Side-chain swaps in a nanobody directed at a CopG domain protein

The target is a bacterial ribbon-helix-helix CopG domain-containing protein, with this sequence: MPSRHLSVRIADATFRRLQQRSEALGQPRSRLAERFLDEGLRMEEHPGIVFRPGPAGRRPAIVNGPDVWEVIGVFRELDASGEEAIGETAELTGLDGRQVRAAVRYYADFRREIDEWIERARAEADRAEQDFKRRQTVLA

The binder is a nanobody (VHH) of 115 residues, which starts as: QVQLQESGGGLVQPGGSLRLSCAASGSIFSKLHFGWYRQPPGKQREWVATILKSGSPYYADSVKGRFAISRDNAKNTVYLQMNDLKPEDTAVYYCNAYRRGRESWGQGTQVTVSS

Folding the sequences together gives this model.
């Protein structure tokens, strides 16, 4: 895995905030700094996308909306394409077209990452459905 | 046109569970995508969950891990299992069916979460 060394001087207050965050999350400062840089650059390139924590890990999401993998999961399953698919996706996810386009543009840049999220989520959803059916059989 | 009828709403205490049902009439059930939406008192309708014709489910962030959407093609019924209910889940819940840009809505069922 190629990597490069980066050395920067930052304000003492910013360093303290990074250190406090590192202690709170139990993550090394260098790993956290790299994450902030990567996410910051992605958000600059993809307006309307933010990153947030979740049980399965940090993930890109529509600001005040669903995760990108959820939007793309719907988008990929539609028979329509282009603008029609964007419109149908927006209706099925409670978004507007601008938000769906932001997710699609992000997906174009990070296709493998989002595909992996979708596959993981599909496996988890299958398990949850099986658990639901088992519980309904017992409670019936 | 498909007709939708929700049922299963009611009054429940925080932490409780309810199961909503959406019965669909018509022969095209298997070709439809379904969703649940809710309208809290004094607020705009918001998306809760979607289940595609393939059975793939999707959820709003506020309900993940607590709600489960499912469909039974043999019974022409969509379900929303709601667990660990909170006061902010109080709303009229609507079932929606979607195909090729056409939507059908049910009349809604009231869910009230209150101690």
């Amino acid at each position: 895995m190629p990597s490069r060394h980066l050395s920067v001087r930052i304000a003492d207050a910013t360093f303290r905030r990074l250190q406090q965050r590192s202690e709170a999350l139990g993550q090394p400062r260098s790993r956290l700094a790299e994450r902030f840089l990567d996410e910051g650059l992605r958000m600059e390139e993809h307006p309307g996308i933010v990153f947030r924590p979740g049980p399965a890990g940090r993930r890109p999401a529509i600001v005040n909306g669903p995760d990108v993998w959820e939007v793309i999961g719907v988008f990929r399953e539609l028979d329509a394409s282009g603008e029609e698919a964007i419109g149908e996706t927006a209706e099925l996810t409670g978004l507007d077209g601008r938000q769906v386009r932001a997710a699609v543009r992000y997906y174009a840049d990070f296709r493998r990452e989002i595909d992996e999220w979708i596959e993981r989520a599909r496996a988890e959803a299958d398990r949850a459905e099986q658990d639901f059916k088992r519980r309904q059989t017992v409670l019936a | 046109q498909v007709q939708l009828q929700e049922s299963g709403g009611g009054l429940v205490q925080p932490g409780g569970s309810l199961r909503l049902s959406c019965a669909a009439s018509g022969s095209i059930f298997s070709k439809l995508h379904f969703g649940w939406y809710r309208q809290p008192p004094g607020k705009q309708r918001e998306w809760v969950a979607t289940i595609l014709k393939s059975g793939s489910p999707y959820y709003a962030d506020s309900v993940k891990g607590r709600f489960a959407i499912s469909r039974d093609n043999a019974k022409n019924t969509v379900y929303l299992q709601m667990n660990d209910l909170k006061p902010e889940d109080t709303a009229v819940y609507y079932c929606n069916a979607y195909r090729r840009g056409r939507e059908s809505w049910g009349q809604g069922t009231q869910v009230t979460v209150s101690s």

Residues are numbered sequentially along each chain, without an antibody numbering scheme. The site is largely helical, running from Trp69 to Glu77 and from Glu84 to Thr93 of the target, with nearby loop residues and two strand arginines, Arg52 and Arg59. It mixes acidic side chains, including Glu70, Glu77, Asp79, Glu88 and Glu91, with the nonpolar Val74 and Leu92. The nanobody meets it with framework residues as well as its three complementarity-determining regions (CDRs).

Every structure and every effect on binding described here comes from a computational model, not from measurement. Each trial makes one or more swaps in the nanobody and is compared with the reference, the best design up to that point, which is initially the starting sequence.

Trial 1. Ser56Ala and Tyr59Asp, both in CDR2, are together predicted to destabilize the complex. In the reference, Ser56 forms a hydrogen bond with the target's Glu77, and Tyr59 only grazes the target's Glu70. The variant cannot be placed reliably on the target, so its new contacts are unknown. Alanine lacks the hydroxyl needed for the hydrogen bond, and aspartate could bring negative charge near Glu70. Either might be responsible, and both are discarded.

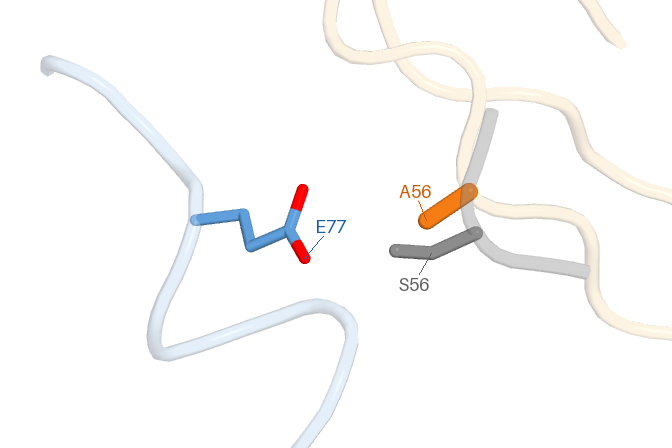
Ser56Ala beside the target's Glu77, with the old side chain in gray, the new one in orange and target residues in blue. Dashes in these pictures mark polar contacts in a single prediction; the text follows the consensus of the predictions, so the two can differ.

Trial 2. Tyr98Phe, in CDR3, leaves predicted binding essentially unchanged. Tyr98 lies against the target's Glu88, Glu91 and Leu92 and makes a hydrogen bond to Glu91. Phenylalanine, which is the same ring without the hydroxyl, keeps Glu88 and Leu92 but gives up Glu91. The hydrogen bond therefore seems to contribute little on balance. With nothing gained, the reference keeps its tyrosine.

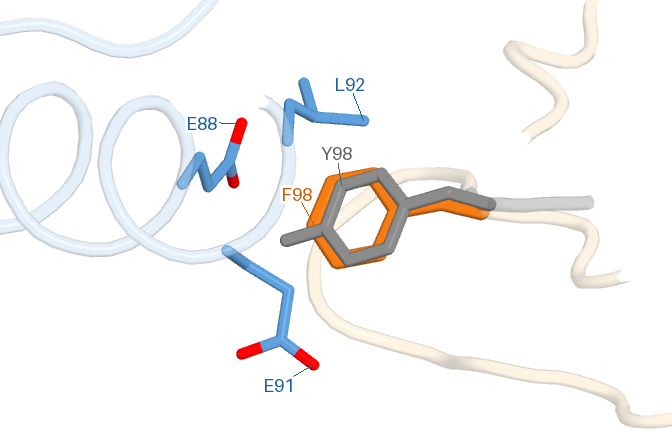
Tyr98Phe with the target's Glu88, Glu91 and Leu92.

Trial 3. With Tyr58Asn and Tyr59Trp in CDR2, the nanobody is expected to be a weaker binder. Tyr58 covers Glu70, Gly73 and Val74 on a target helix and hydrogen-bonds to the backbone of Gly73, whereas Tyr59 is peripheral. No dependable binding geometry emerges for the variant. Glycine leaves an open patch on a helix that a flat ring can cover well, and the small, polar asparagine probably cannot. The bulky tryptophan may also interfere, so the cause is unresolved. Neither swap is kept.

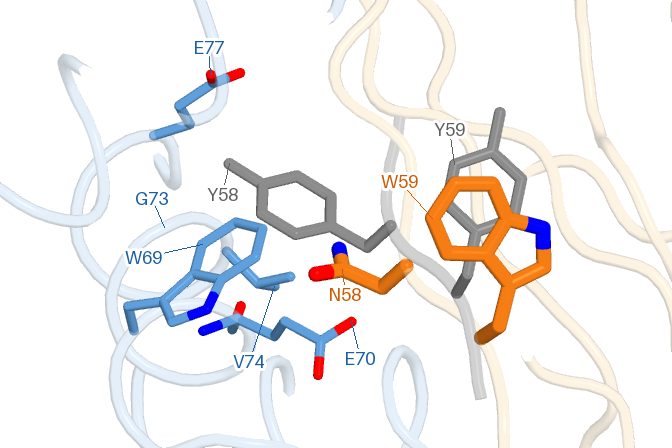
Tyr58Asn and Tyr59Trp with the target's Trp69, Glu70, Gly73, Val74 and Glu77.

Trial 4. Predicted binding is weaker with Tyr58Arg alone. The model no longer settles on a convincing arrangement of the two proteins, and this time the loss belongs to position 58. Arginine could in principle pair with the target's Glu70 or Glu77, but its flexible, charged side chain is likely a poor substitute for a ring lying over Gly73 and Val74. Tyr58 stays.

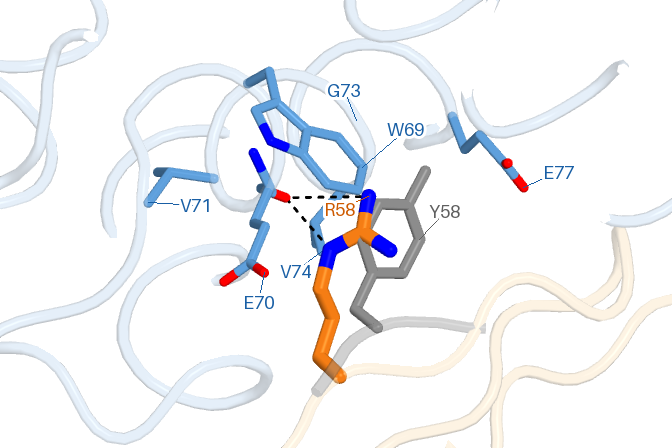
Tyr58Arg among the target's Trp69, Glu70, Val71, Gly73, Val74 and Glu77.

Trial 5. The CDR2 pair Leu52Ala and Tyr59Ala is predicted to bind more weakly. The nanobody's Leu52 rests against the target's Val74 and Glu77, while Tyr59 has only its faint contact with Glu70. With both cut back to methyl groups, the nanobody's position becomes uncertain. Loss of the leucine's nonpolar surface is a plausible cause, although the trial does not separate the two swaps. The reference is unchanged.

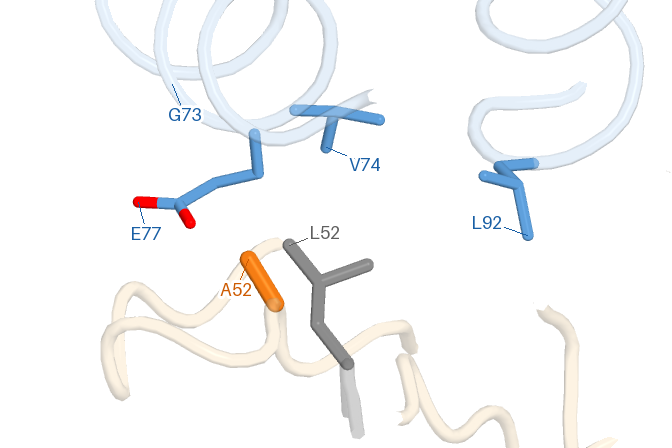
Leu52Ala with the target's Gly73, Val74, Glu77 and Leu92.

Trial 6. Tyr59Phe makes no appreciable difference to predicted binding. Both rings merely brush the target's Glu70, so the hydroxyl appears to have no important partner. Although positions 58 and 59 are adjacent in CDR2, they engage the target to very different degrees. The swap is not adopted.

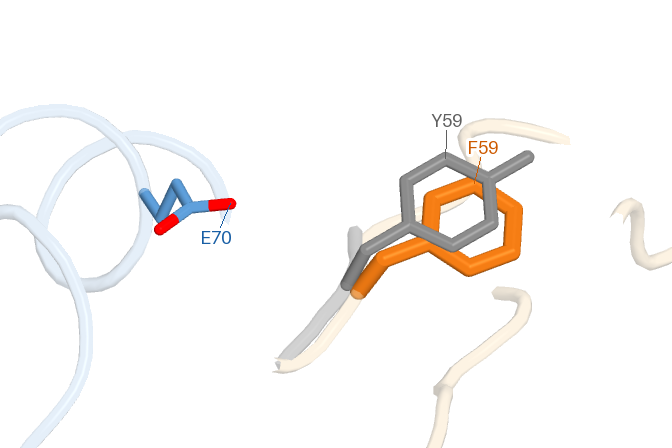
Tyr59Phe near the target's Glu70.

Trial 7. His33Gln, in CDR1, is predicted to destabilize the complex. His33 sits against the target's Leu92, a residue also contacted by Thr50 and Tyr98 of the nanobody. The glutamine variant has no well-defined placement. Glutamine can mimic some of histidine's hydrogen bonding, but it is more flexible and has no ring, which suggests that the compact, flat shape is what matters beside this leucine. His33 is retained.

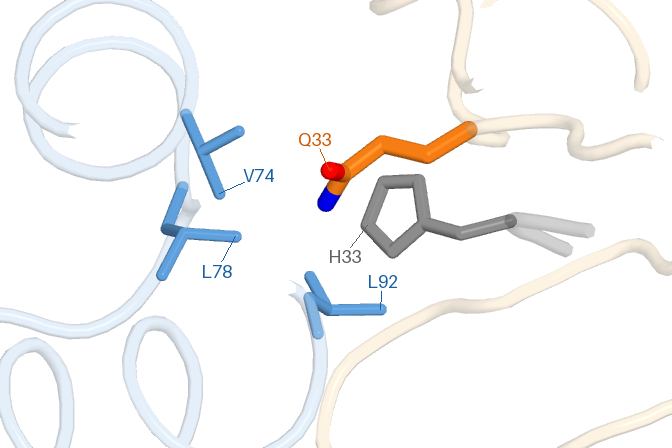
His33Gln with the target's Val74, Leu78 and Leu92.

Trial 8. After Arg100Val, in CDR3, predicted binding is about the same. Arg100 only skims the target's Glu88, and valine has similarly marginal contacts with Asp79, Glu84 and Glu88. An arginine near acidic residues can look valuable, but this one forms no salt bridge, which may explain why its charge is not missed. The reference remains the starting design.

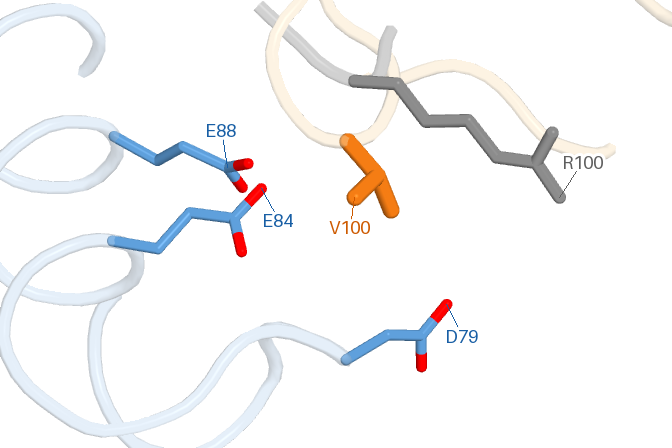
Arg100Val near the target's Asp79, Glu84 and Glu88.

Trial 9. The single CDR2 swap Ser56Val is expected to give a weaker binder. Ser56 shares the target's Glu77 with Ser54, each forming a hydrogen bond to it, and the valine variant cannot be positioned with any certainty. Valine removes the hydroxyl and adds branched, nonpolar bulk beside a carboxylate. Since alanine in trial 1 also lacked the hydroxyl, the lost hydrogen bond is the simplest shared explanation, though only valine is tested alone. Serine is kept.

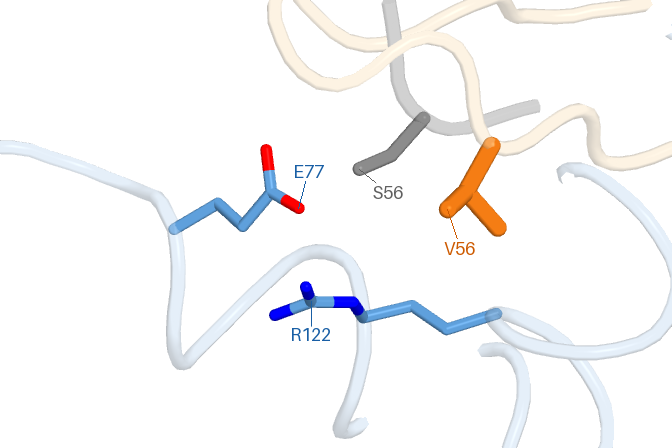
Ser56Val with the target's Glu77 and Arg122.

Trial 10. Tyr98Val, in CDR3, is predicted to bind much more tightly. Valine still touches the target's Glu88, Glu91 and Leu92, though it cannot form tyrosine's hydrogen bond to Glu91. New contacts appear elsewhere: the framework residue Tyr37 now lies against the target's Gly94, and the backbone of Arg100 hydrogen-bonds to Glu88. Phenylalanine also lacked the hydroxyl and brought no gain, so the benefit probably comes from replacing the ring with a compact nonpolar group that lets the two surfaces settle together. This variant becomes the reference.

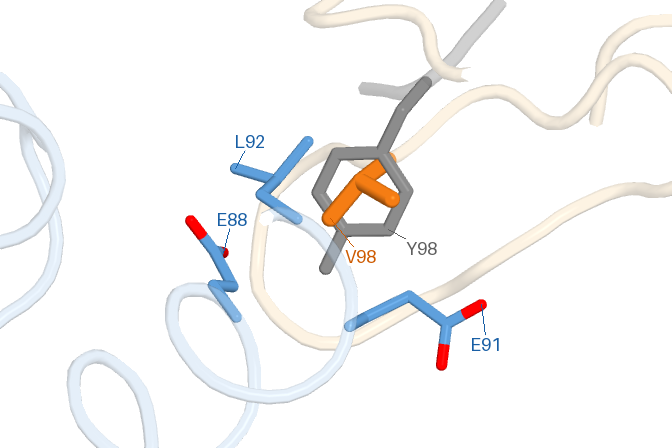
Tyr98Val with the target's Glu88, Glu91 and Leu92.

Trial 11. Glu103Asn, also in CDR3, is predicted to stabilize the complex further. The nanobody's Glu103 lies against the target's Glu91, bringing two negative charges close together. Asparagine maintains the contact, carries no charge and forms a hydrogen bond with Glu91. The gain likely reflects this exchange of a repulsion for an attraction, though the two contributions cannot be separated. Asn103 joins Val98 in the reference.

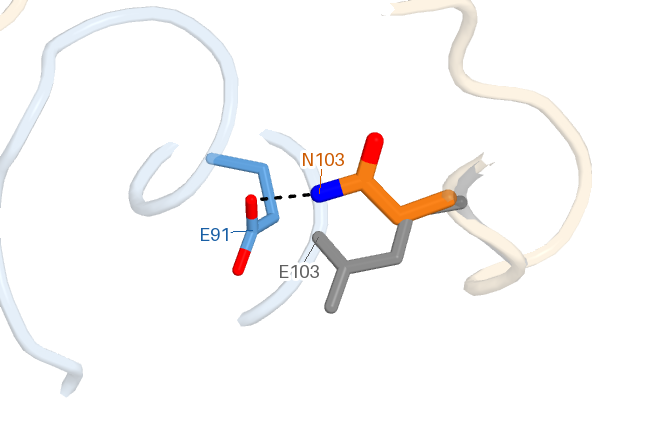
Glu103Asn beside the target's Glu91.

Trial 12. With Ile28Asp in CDR1 and Arg99Glu in CDR3, predicted binding is stronger. Position 28 has no persistent contact with the target before or after the swap, and position 99 only grazes the target's Glu88 in either form. The contacts do not explain the result, and added negative charge is not an obvious advantage at an acidic site. Neither swap can be credited alone, and both pass into the reference.

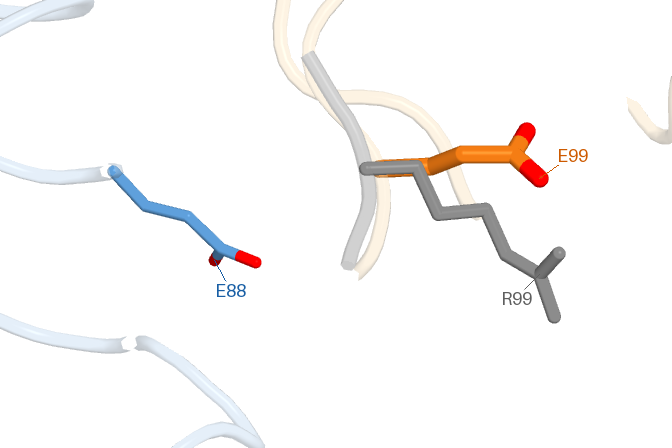
Arg99Glu near the target's Glu88.

Trial 13. Tyr58Ser, in CDR2, is predicted to bind more weakly. Where tyrosine spans the target's Glu70, Gly73 and Val74, serine retains only a faint contact with Val74. The salt bridge between the framework's Asp61 and the target's Arg52 also disappears. Serine offers a hydroxyl but neither the reach nor the surface of tyrosine. Taken with the asparagine and arginine variants, this points to the aromatic ring as the important feature. The swap is dropped.

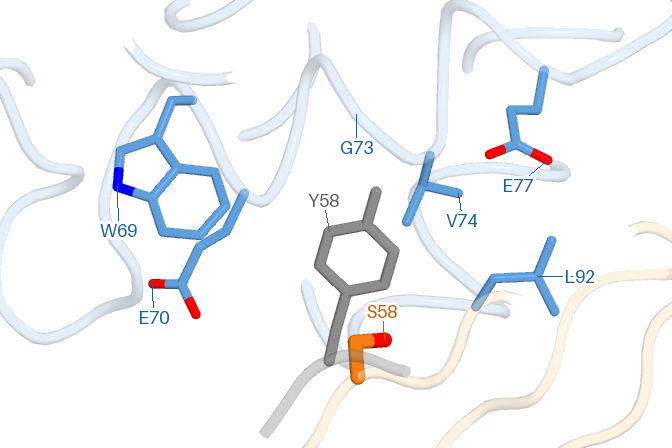
Tyr58Ser with the target's Trp69, Glu70, Gly73, Val74, Glu77 and Leu92.

Trial 14. Arg100Gln, in CDR3, has little effect on the predicted stability of the complex. In the current reference, arginine makes only light contact with the target's Glu84 and Glu88. Gln100 hydrogen-bonds to Glu88 through its backbone, as arginine also did in trial 10, so that bond does not require glutamine. As with valine, the identity of this side chain seems to matter little. Arg100 remains.

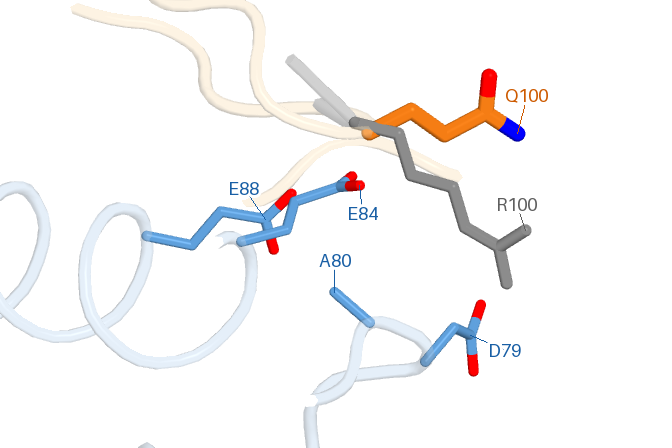
Arg100Gln near the target's Asp79, Ala80, Glu84 and Glu88.

Trial 15. With Asn96Asp, in CDR3, the nanobody is expected to bind about as well as the reference. Asn96 hardly reaches the target's Glu91. Aspartate makes fuller contact with it but brings a like charge close, and Asn103 no longer lies snugly against Glu91. These effects may roughly cancel. Evidently an acid near Glu91 does not always carry a net penalty, but this one offers no advantage and is not carried forward.

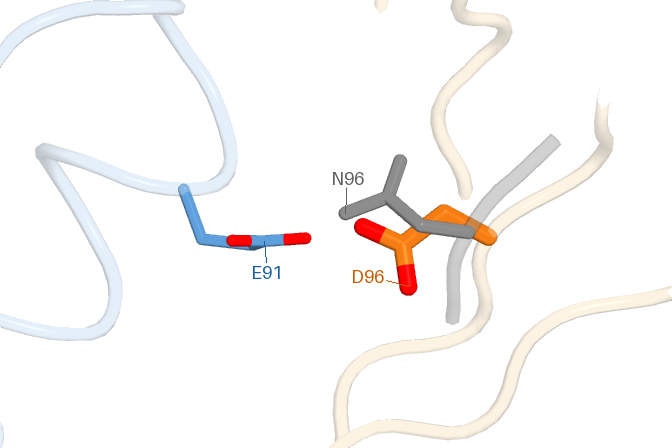
Asn96Asp beside the target's Glu91.

Trial 16. Predicted binding is practically unaltered by Tyr59Leu, in CDR2. Leucine, like tyrosine, only brushes the target's Glu70, so an aromatic ring appears unnecessary here. This tolerance makes the partner swaps the likelier causes in trials 1, 3 and 5, although aspartate, tryptophan and alanine are never tested alone at position 59. The reference keeps Tyr59.

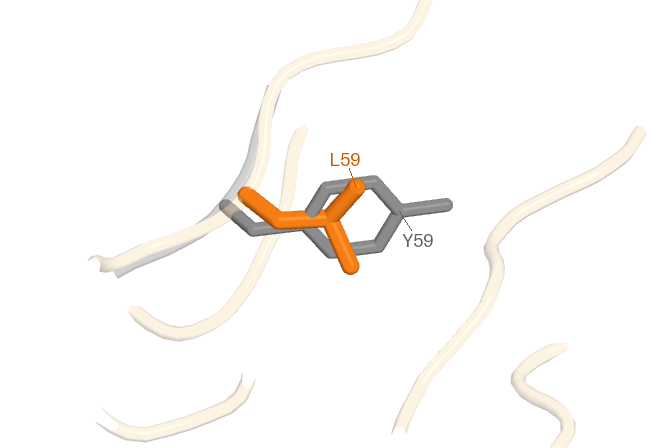
Tyr59Leu, with no target residue close enough to be drawn.

The best design overall is the reference established in trial 12, carrying Ile28Asp, Tyr98Val, Arg99Glu and Glu103Asn. It is predicted to bind much more tightly than the starting nanobody, and its interface is modelled with confidence. Its sequence is: QVQLQESGGGLVQPGGSLRLSCAASGSDFSKLHFGWYRQPPGKQREWVATILKSGSPYYADSVKGRFAISRDNAKNTVYLQMNDLKPEDTAVYYCNAVERGRNSWGQGTQVTVSS

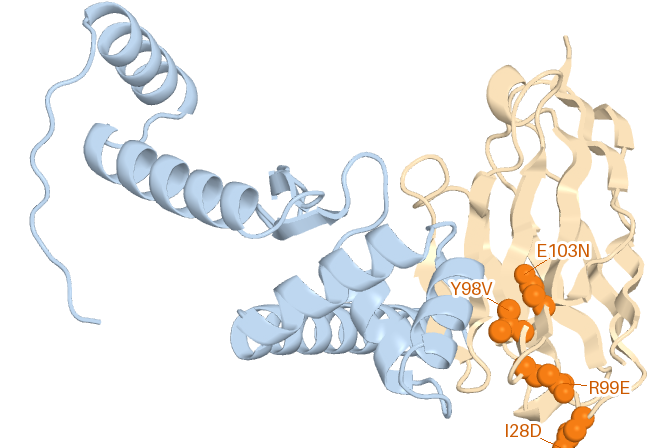
The whole final complex, with the target in pale blue, the nanobody in pale orange and the side chains that differ from the start as orange spheres.

The predictions favor a binder that surrounds the target's nonpolar residues with well-fitting side chains and meets its carboxylates with hydrogen-bond donors. They favor tyrosine at position 58 over Gly73 and Val74, histidine at 33 against Leu78 and Leu92, and serine at 56 for Glu77. Leucine at 52 is probably worth keeping, though it is changed only as part of a pair. In CDR3, they favor a compact nonpolar residue such as valine at 98 and a neutral donor such as asparagine at 103, facing Glu91.

Other contacts are present in the final model but untested by swaps. The nanobody's Tyr37, Trp47 and Thr50 hydrogen-bond to the target backbone between Glu91 and Gly94, Ser54 bonds to Glu77, and the backbone of Gly101 bonds to Glu84. Its Lys53, Asp61 and Lys64 form salt bridges with the target's Asp79, Arg52 and Glu70, respectively. Positions 59 and 100 tolerate the single swaps tried, while Asp28 and Glu99 are supported only as a pair. On these predictions, the things to avoid are an aromatic ring at 98, glutamate at 103, a nonpolar side chain at 56, and loss of the ring at 33 or 58.